Researcher: The target is an FtsK gamma domain-containing protein from the Telluria group: MISVAEIAAAIEFVRGLRVAHGALLACPVSRLQVRFRLGYQHACRLAAALEAQGFWEIVVTPSGLRGARLK

The starting binder is a nanobody: QVQLVESGGGLVQPGGSLRLSCAASGFILKINSMGWYRQAPGKQRELVARFFFRGGTRYADSVKGRFTISGDNAKNTVYLQMNSLKPEDTAVYYCNAFILVDLVRKLYDLYWGQGTQVTVSS

This is the structural model for those sequences.
């Protein structure tokens, strides 16, 4: 389960990263894990929740690495 | 407990159309959004389209202009109208829903359907 407060905190964190790294963010799950001290599965669920709210889109490069495309 | 049931998949020729349906059933407080993802053999699952019950839609670039997502709040259902189908659209299509599960604690959860096969072939 994911709280509204968790989603809001994650959105604020990612907006700060956009300023530093631009609209395509590498390693989106790992960044959430480190920032919020989350287990892998919970960070994956939070990343999917941000996508389900329309905040970002999880993409996979040809090399197989995951990224997040911000609006 | 919430279940998502997809229907409408099948075999169709290039240029044809299909309409997918996904109904959410069980105890449902409020659905925030529902959408369709697809996974082709050897590829990662990708977003196709998402419908936001408060308003708005989102489409993958590869389907814009060909696919239309719509929703029916009363039935907790979304539909994907797929027109001008191409062999590249061949995949298993999965329904996904983002649902409020605890009103007091403001908790959401994600649900997935079991998938429906869409095959576009001559």
């Amino acid at each position: 389960m994911i709280s509204v407060a968790e989603i809001a905190a994650a959105i604020e964190f990612v907006r700060g990263l956009r300023v530093a790294h631009g609209a395509l963010l590498a390693c989106p799950v790992s960044r959430l894990q480190v920032r919020f001290r989350l287990g892998y599965q919970h960070a994956c669920r939070l990343a999917a929740a941000l996508e389900a709210q329309g905040f970002w889109e999880i993409v996979v490069t040809p090399s197989g690495l995951r990224g997040a495309r911000l609006k | 407990q919430v279940q998502l049931v997809e229907s409408g998949g099948g075999l169709v020729q290039p240029g044809g159309s299909l309409r997918l349906s996904c109904a959410a059933s069980g105890f449902i407080l409020k659905i925030n959004s529902m959408g369709w993802y697809r996974q082709a053999p050897g590829k990662q699952r990708e977003l196709v389209a998402r419908f936001f019950f408060r308003g708005g839609t989102r489409y993958a670039d590869s389907v814009k202009g060909r696919f239309t997502i719509s929703g029916d709040n009363a039935k907790n259902t979304v539909y994907l109208q797929m027109n001008s189908l191409k062999p590249e659209d061949t995949a298993v299509y999965y329904c996904n829903a983002f649902i409020l599960v605890d009103l007091v604690r403001k908790l959401y959860d994600l649900y997935w359907g079991q998938g429906t096969q869409v095959t576009v072939s001559s």

How does it sit on the target?

Modeller: Its CDR3 loop runs along the target's N-terminus, with binder K106 and Y108 making backbone hydrogen bonds to target V4 and I2. Binder S33, R50, F52, F98 and L110 gather around the end of a target helix, from A48 to G54, and framework Y37 hydrogen-bonds to target E51. Numbering is sequential along each chain, not an antibody scheme. All structures and outcomes here are in silico predictions, not measurements.

Researcher: What does K to E at position 106 of the binder do?

Modeller: It gives a predicted loss, so the parent sequence, the best design so far, stays. The glutamate keeps the backbone bond and packing with target V4, but binder D109 loses its salt bridge to target R45. The charge reversal may act indirectly, by disturbing the loop.

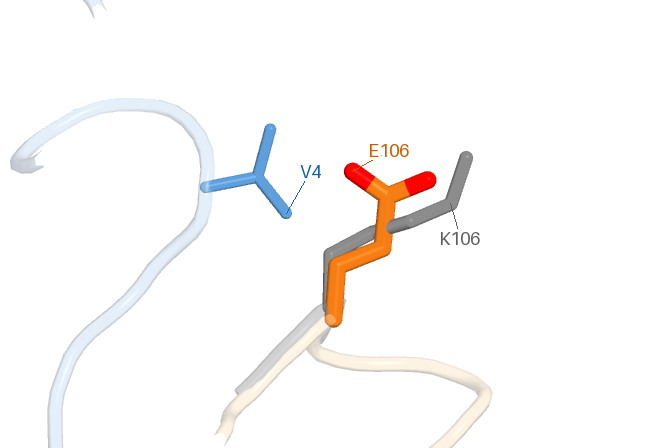
K to E at position 106 beside target V4, with the old side chain gray, the new one orange and the target blue. Throughout, dashed lines are the polar contacts of just the one model drawn; the text goes by what most predictions agree on, which may be fewer bonds.

Researcher: And R to S at position 50, with D to N at position 109?

Modeller: Predicted affinity is far lower. In the parent sequence, R50 hydrogen-bonds to the backbone of target A52, and D109 pairs with target R45. Serine lacks the reach and asparagine the charge, so either could be responsible.

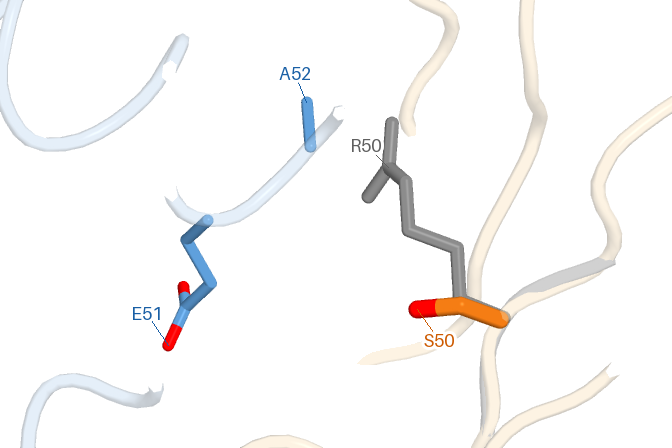
R to S at position 50, overlaid on the parent pose near target E51 and A52.

Researcher: What about K to E at position 106 with Y to L at position 108?

Modeller: The pair is strongly disfavored, and the binder cannot be placed reliably. Both original residues lie against target V4. The glutamate alone costs less, which suggests that the side chain of binder Y108 matters as well as its backbone bond.

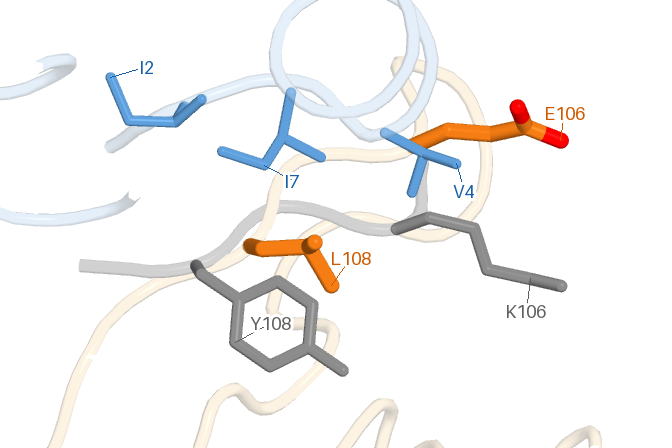
Y to L at position 108 and K to E at position 106, with target I2, V4 and I7.

Researcher: Next is R to G at position 58, F to I at position 98 and Y to R at position 108.

Modeller: That is a large predicted loss. It removes the arginine bonded to target G54, the ring covering target A49, A52 and Q53, and the ring against target V4. Their separate costs are unknown.

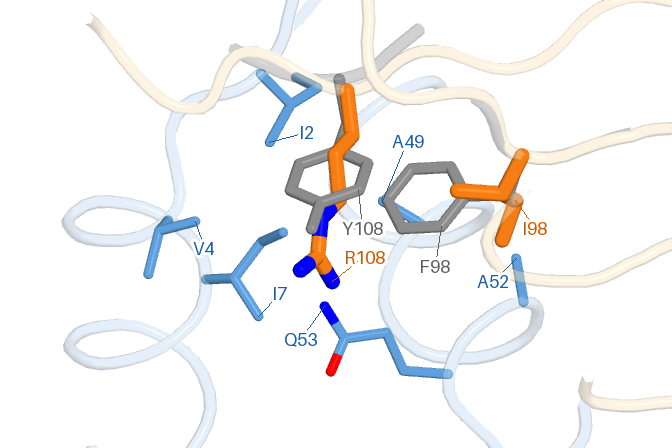
Y to R at position 108 and F to I at position 98, overlaid on the parent pose near target V4, A49 and A52.

Researcher: How about R to K at position 50 and R to Y at position 58?

Modeller: The variant is predicted to bind much worse. The two arginines donate hydrogen bonds to the target backbone at A52 and G54. Lysine and tyrosine may not reproduce that geometry, though there is no dependable pose to check.

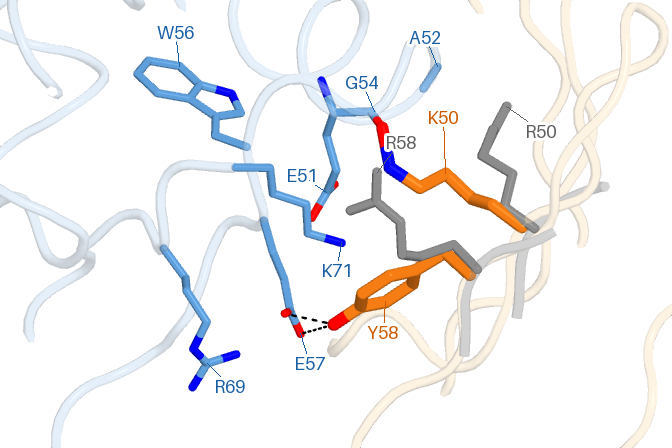
R to Y at position 58 and R to K at position 50, near target A52, G54 and E57.

Researcher: And S to A at position 33, K to H at position 106 and D to Y at position 109?

Modeller: They underperform badly in silico. Alanine lacks the hydroxyl that bonds to the backbone of target A52, tyrosine cannot form the salt bridge with target R45, and histidine alters the side chain against target V4. Any of these could contribute.

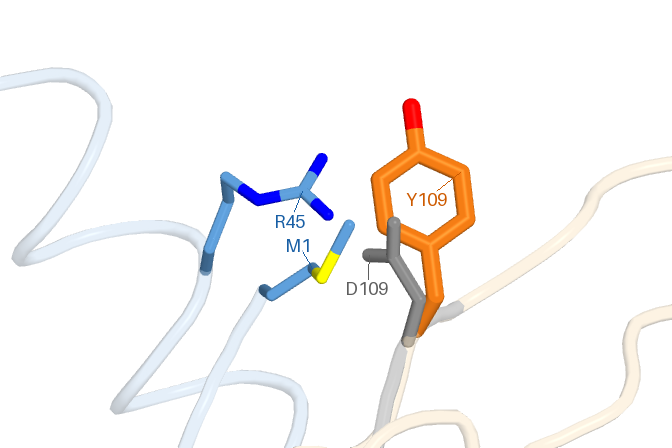
D to Y at position 109, overlaid on the parent pose beside target M1 and R45.

Researcher: What follows from L to F at position 107 and Y to R at position 108?

Modeller: Much lower predicted affinity, so the starting design remains the parent sequence. Binder L107 rests on target M1 and S3, and binder Y108 on target V4. Added bulk and charge may upset the backbone pairing along this largely nonpolar stretch.

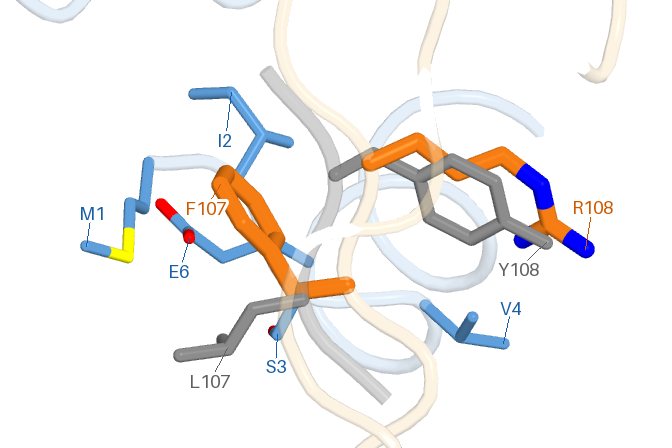
L to F at position 107 and Y to R at position 108, overlaid on the parent pose along target M1 to V4.

Researcher: What about F to Y at position 52 and R to N at position 58?

Modeller: This step is a predicted gain, and both substitutions are carried forward. Tyrosine keeps the ring against target Q53 and G54 and adds a hydrogen bond to the backbone of target E51. Asparagine trades the arginine's contact with target G54 for a hydrogen bond to target E57. Either new bond could help.

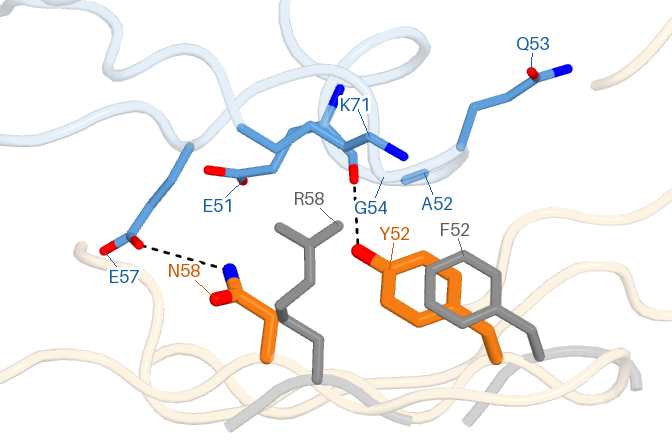
F to Y at position 52 and R to N at position 58, with target E51, Q53, G54 and E57.

Researcher: And L to E at position 103?

Modeller: Predicted affinity is essentially unchanged, and the leucine stays. Neither residue makes lasting contact with the target, which probably explains why the charge is tolerated.

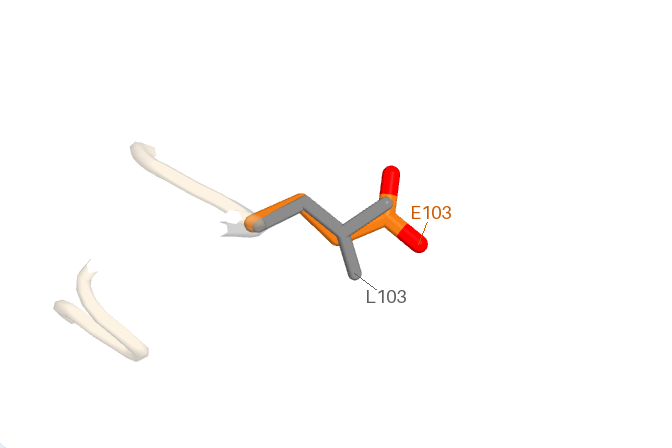
L to E at position 103, with no target residue close enough to draw.

Researcher: Then Y to R at position 52, L to F at position 107 and Y to S at position 108?

Modeller: The calculation strongly disfavors them. One tyrosine disappears from the helix end, where it bonds to target E51, and another from beside target V4, while the leucine on target M1 gives way to a ring. Both patches may suffer at once.

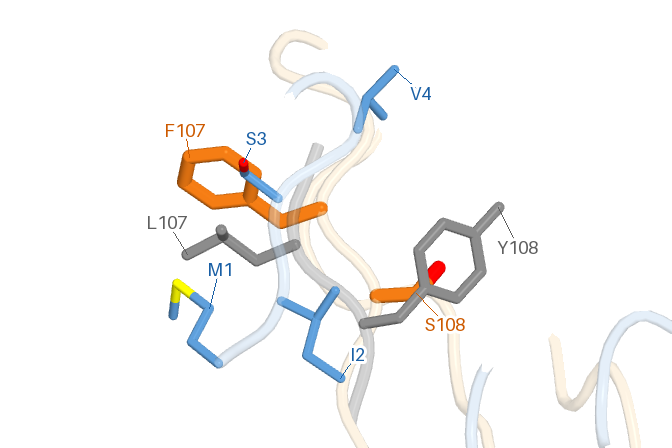
L to F at position 107 and Y to S at position 108, along target M1 to V4.

Researcher: What does N to S at position 32 do?

Modeller: It is predicted to bind better and joins the parent sequence. The asparagine only grazes target A52 and Q53, whereas serine hydrogen-bonds to that glutamine. The shorter side chain seems to put its polar group at a more suitable distance.

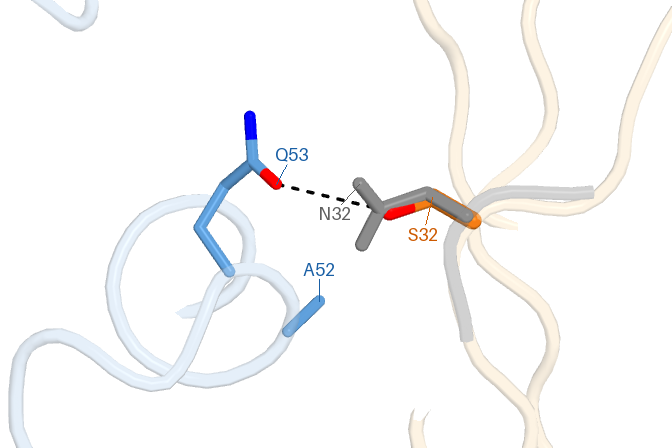
N to S at position 32, beside target A52 and Q53.

Researcher: And S to F at position 33 with F to Y at position 98?

Modeller: Predicted affinity falls steeply. Binder S33 bonds to the backbone of target A52, and binder F98 now touches target I7 as well as A49, A52 and Q53. A ring in place of serine may crowd the helix, and a new hydroxyl may suit that mostly nonpolar patch poorly.

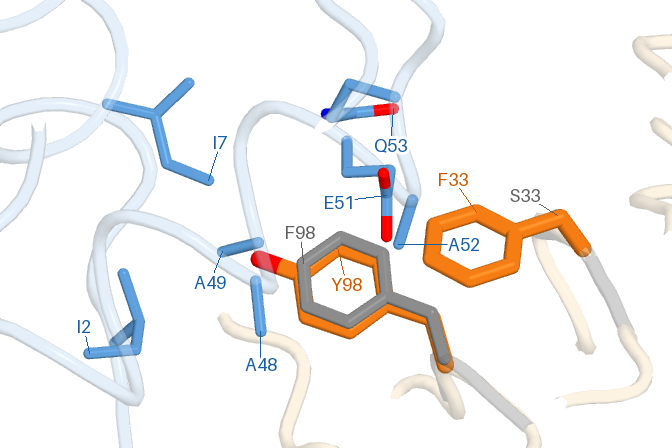
F to Y at position 98 and S to F at position 33, overlaid on the parent pose near target I7, A49 and A52.

Researcher: How does R to V at position 50 fare alone?

Modeller: It brings a large predicted loss, with no trustworthy placement. By now binder R50 only leans on target A52, without its earlier hydrogen bond. This step shows that the arginine matters to the prediction, but that modest contact does not explain why it matters so much.

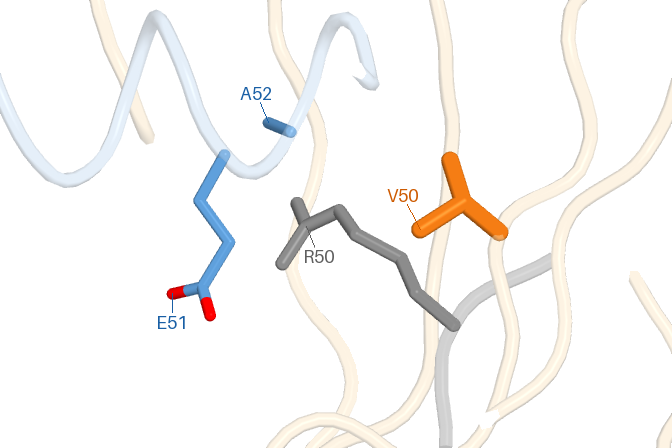
R to V at position 50, near target E51 and A52.

Researcher: What about R to T at position 50, F to L at position 98 and K to L at position 106?

Modeller: That variant is predicted to bind far worse. Losing the arginine on target A52 might be enough, given the valine result. The effects of leucine over the target helix and beside target V4 cannot be separated from it.

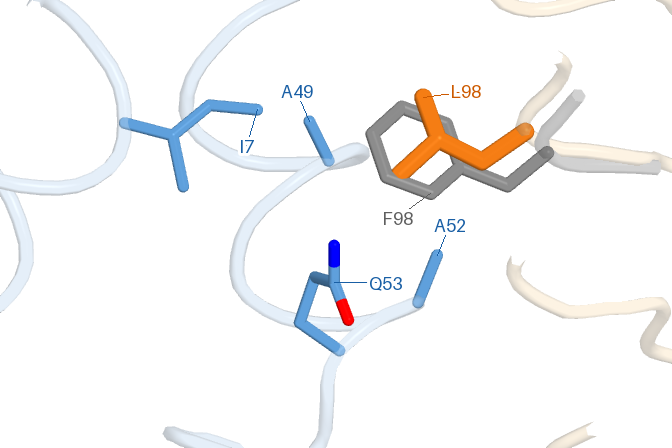
F to L at position 98, with target I7, A49, A52 and Q53.

Researcher: Next is L to P at position 29, V to E at position 104 and L to F at position 110.

Modeller: Together they outperform the parent sequence in silico, and all three are kept. Binder positions 29 and 104 have no persistent target contact before or after. At 110, leucine touches only target A48, while phenylalanine spreads across A48, A49 and A52, whose small side chains leave room for a ring. Binder Y108 also gains packing with target I7 and a hydrogen bond to target Q53, while binder L47 leaves target E51. The phenylalanine is a plausible cause, but no variant isolates it.

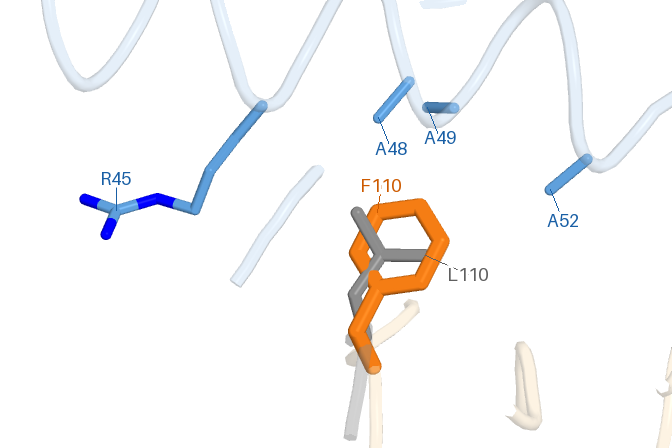
L to F at position 110, with target R45, A48, A49 and A52.

Researcher: And Y to L at position 108, D to L at position 109 and F to Q at position 110?

Modeller: They are heavily disfavored. Leucine cannot make the tyrosine's hydrogen bond to target Q53, and polar glutamine replaces the ring on the target's alanines. Binder D109 by now only contacts target M1, so the lost aromatics seem the likelier causes.

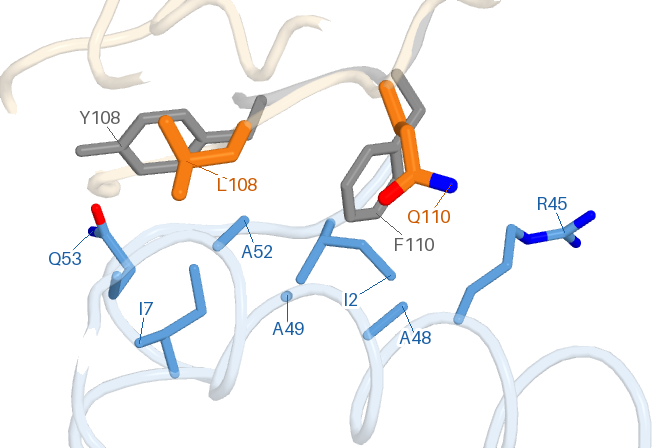
Y to L at position 108 and F to Q at position 110, overlaid on the parent pose near target I7, A48 and Q53.

Researcher: What about S to G at position 33, R to K at position 50 and F to M at position 98?

Modeller: The predicted loss is large. All three original residues meet target A52. The replacements remain small, positive and hydrophobic respectively, so exact shape or hydrogen bonding probably matters for at least one of them.

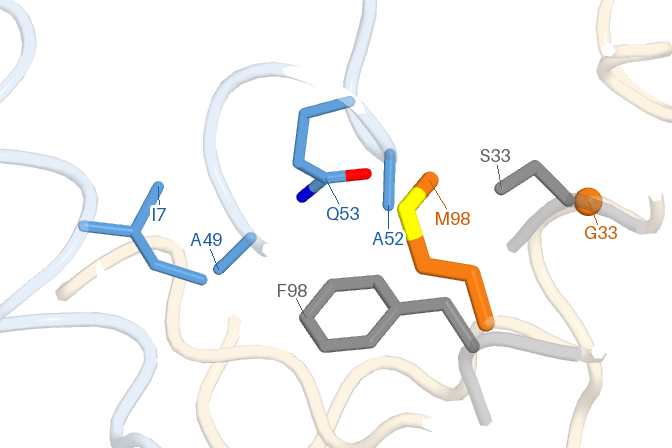
F to M at position 98 and S to G at position 33, overlaid on the parent pose near target A49, A52 and Q53.

Researcher: And S to G at position 32 with Y to F at position 52?

Modeller: Predicted affinity is lower. Each substitution removes a hydroxyl: glycine loses the bond to target Q53, and phenylalanine the bond to target E51, though it still lies on target Q53 and G54. Binder Y108 also loses its bond to target Q53. These polar links appear to strengthen a pose that survives without them.

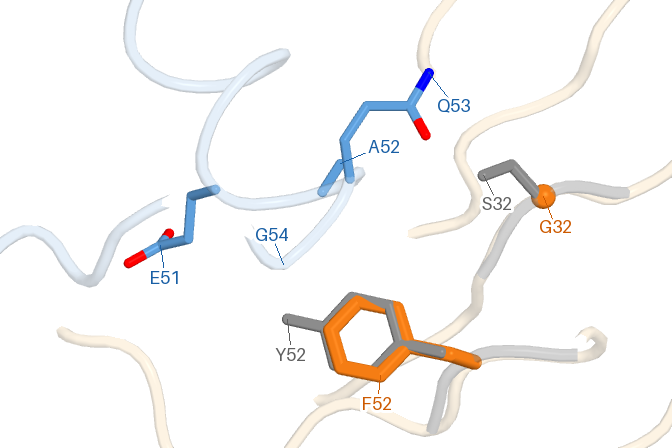
Y to F at position 52 and S to G at position 32, beside target E51 to G54.

Researcher: What does S to L at position 32 do?

Modeller: It underperforms by a wide margin in silico, so serine stays. Leucine only brushes target Q53, and its side chain cannot hydrogen-bond. Since the glycine-containing variant loses less, bulk probably adds to the cost of the missing bond.

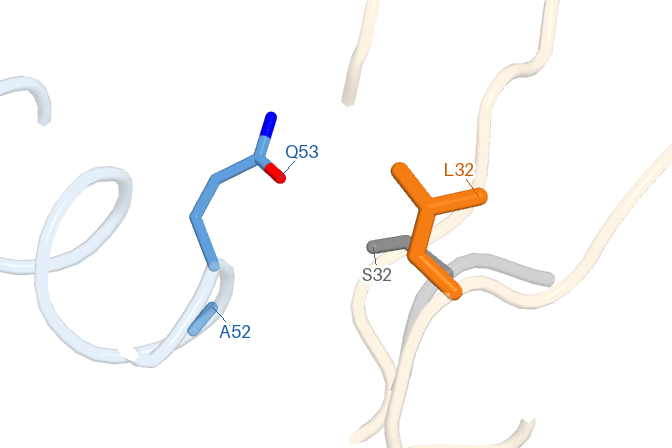
S to L at position 32, beside target A52 and Q53.

Researcher: Which design is best overall?

Modeller: The one carrying P29, S32, Y52, N58, E104 and F110, which has a confidently modelled interface and is predicted to bind far better than the start: QVQLVESGGGLVQPGGSLRLSCAASGFIPKISSMGWYRQAPGKQRELVARFYFRGGTNYADSVKGRFTISGDNAKNTVYLQMNSLKPEDTAVYYCNAFILVDLERKLYDFYWGQGTQVTVSS

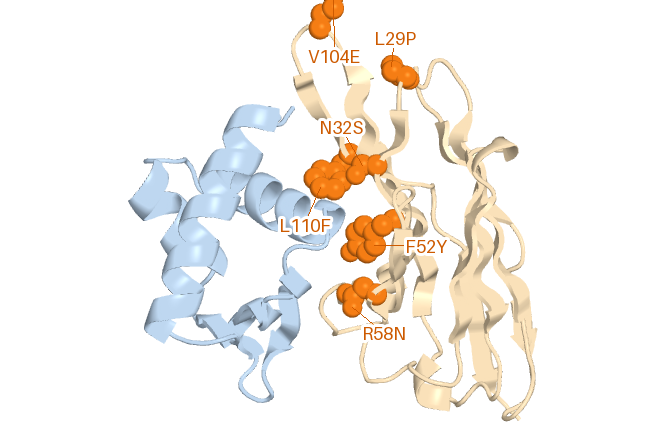
The final complex, with the target pale blue, the binder pale orange and the substituted side chains as orange spheres.

Researcher: So what does this target want from a binder?

Modeller: The predictions favor backbone pairing with the target's N-terminus through binder positions 106 to 108, and aromatic cover from binder F98, Y108 and F110 over target V4, I7 and the helix alanines. Around the helix end they favor hydroxyl groups: binder S32 to target Q53, and binder S33 and Y52 to the target backbone at A52 and E51. They also favor keeping arginine at binder position 50. At the edge, binder N58 ends up bonded to target K71, and framework Y37 and D61 engage target E51 and R69.

The calculation disfavors leucine at binder position 32, valine at 50 and glutamate at 106, each on its own. Every variant replacing binder S33, F98, Y108 or D109 also fares much worse, but always alongside other substitutions, so the case for keeping each is less direct.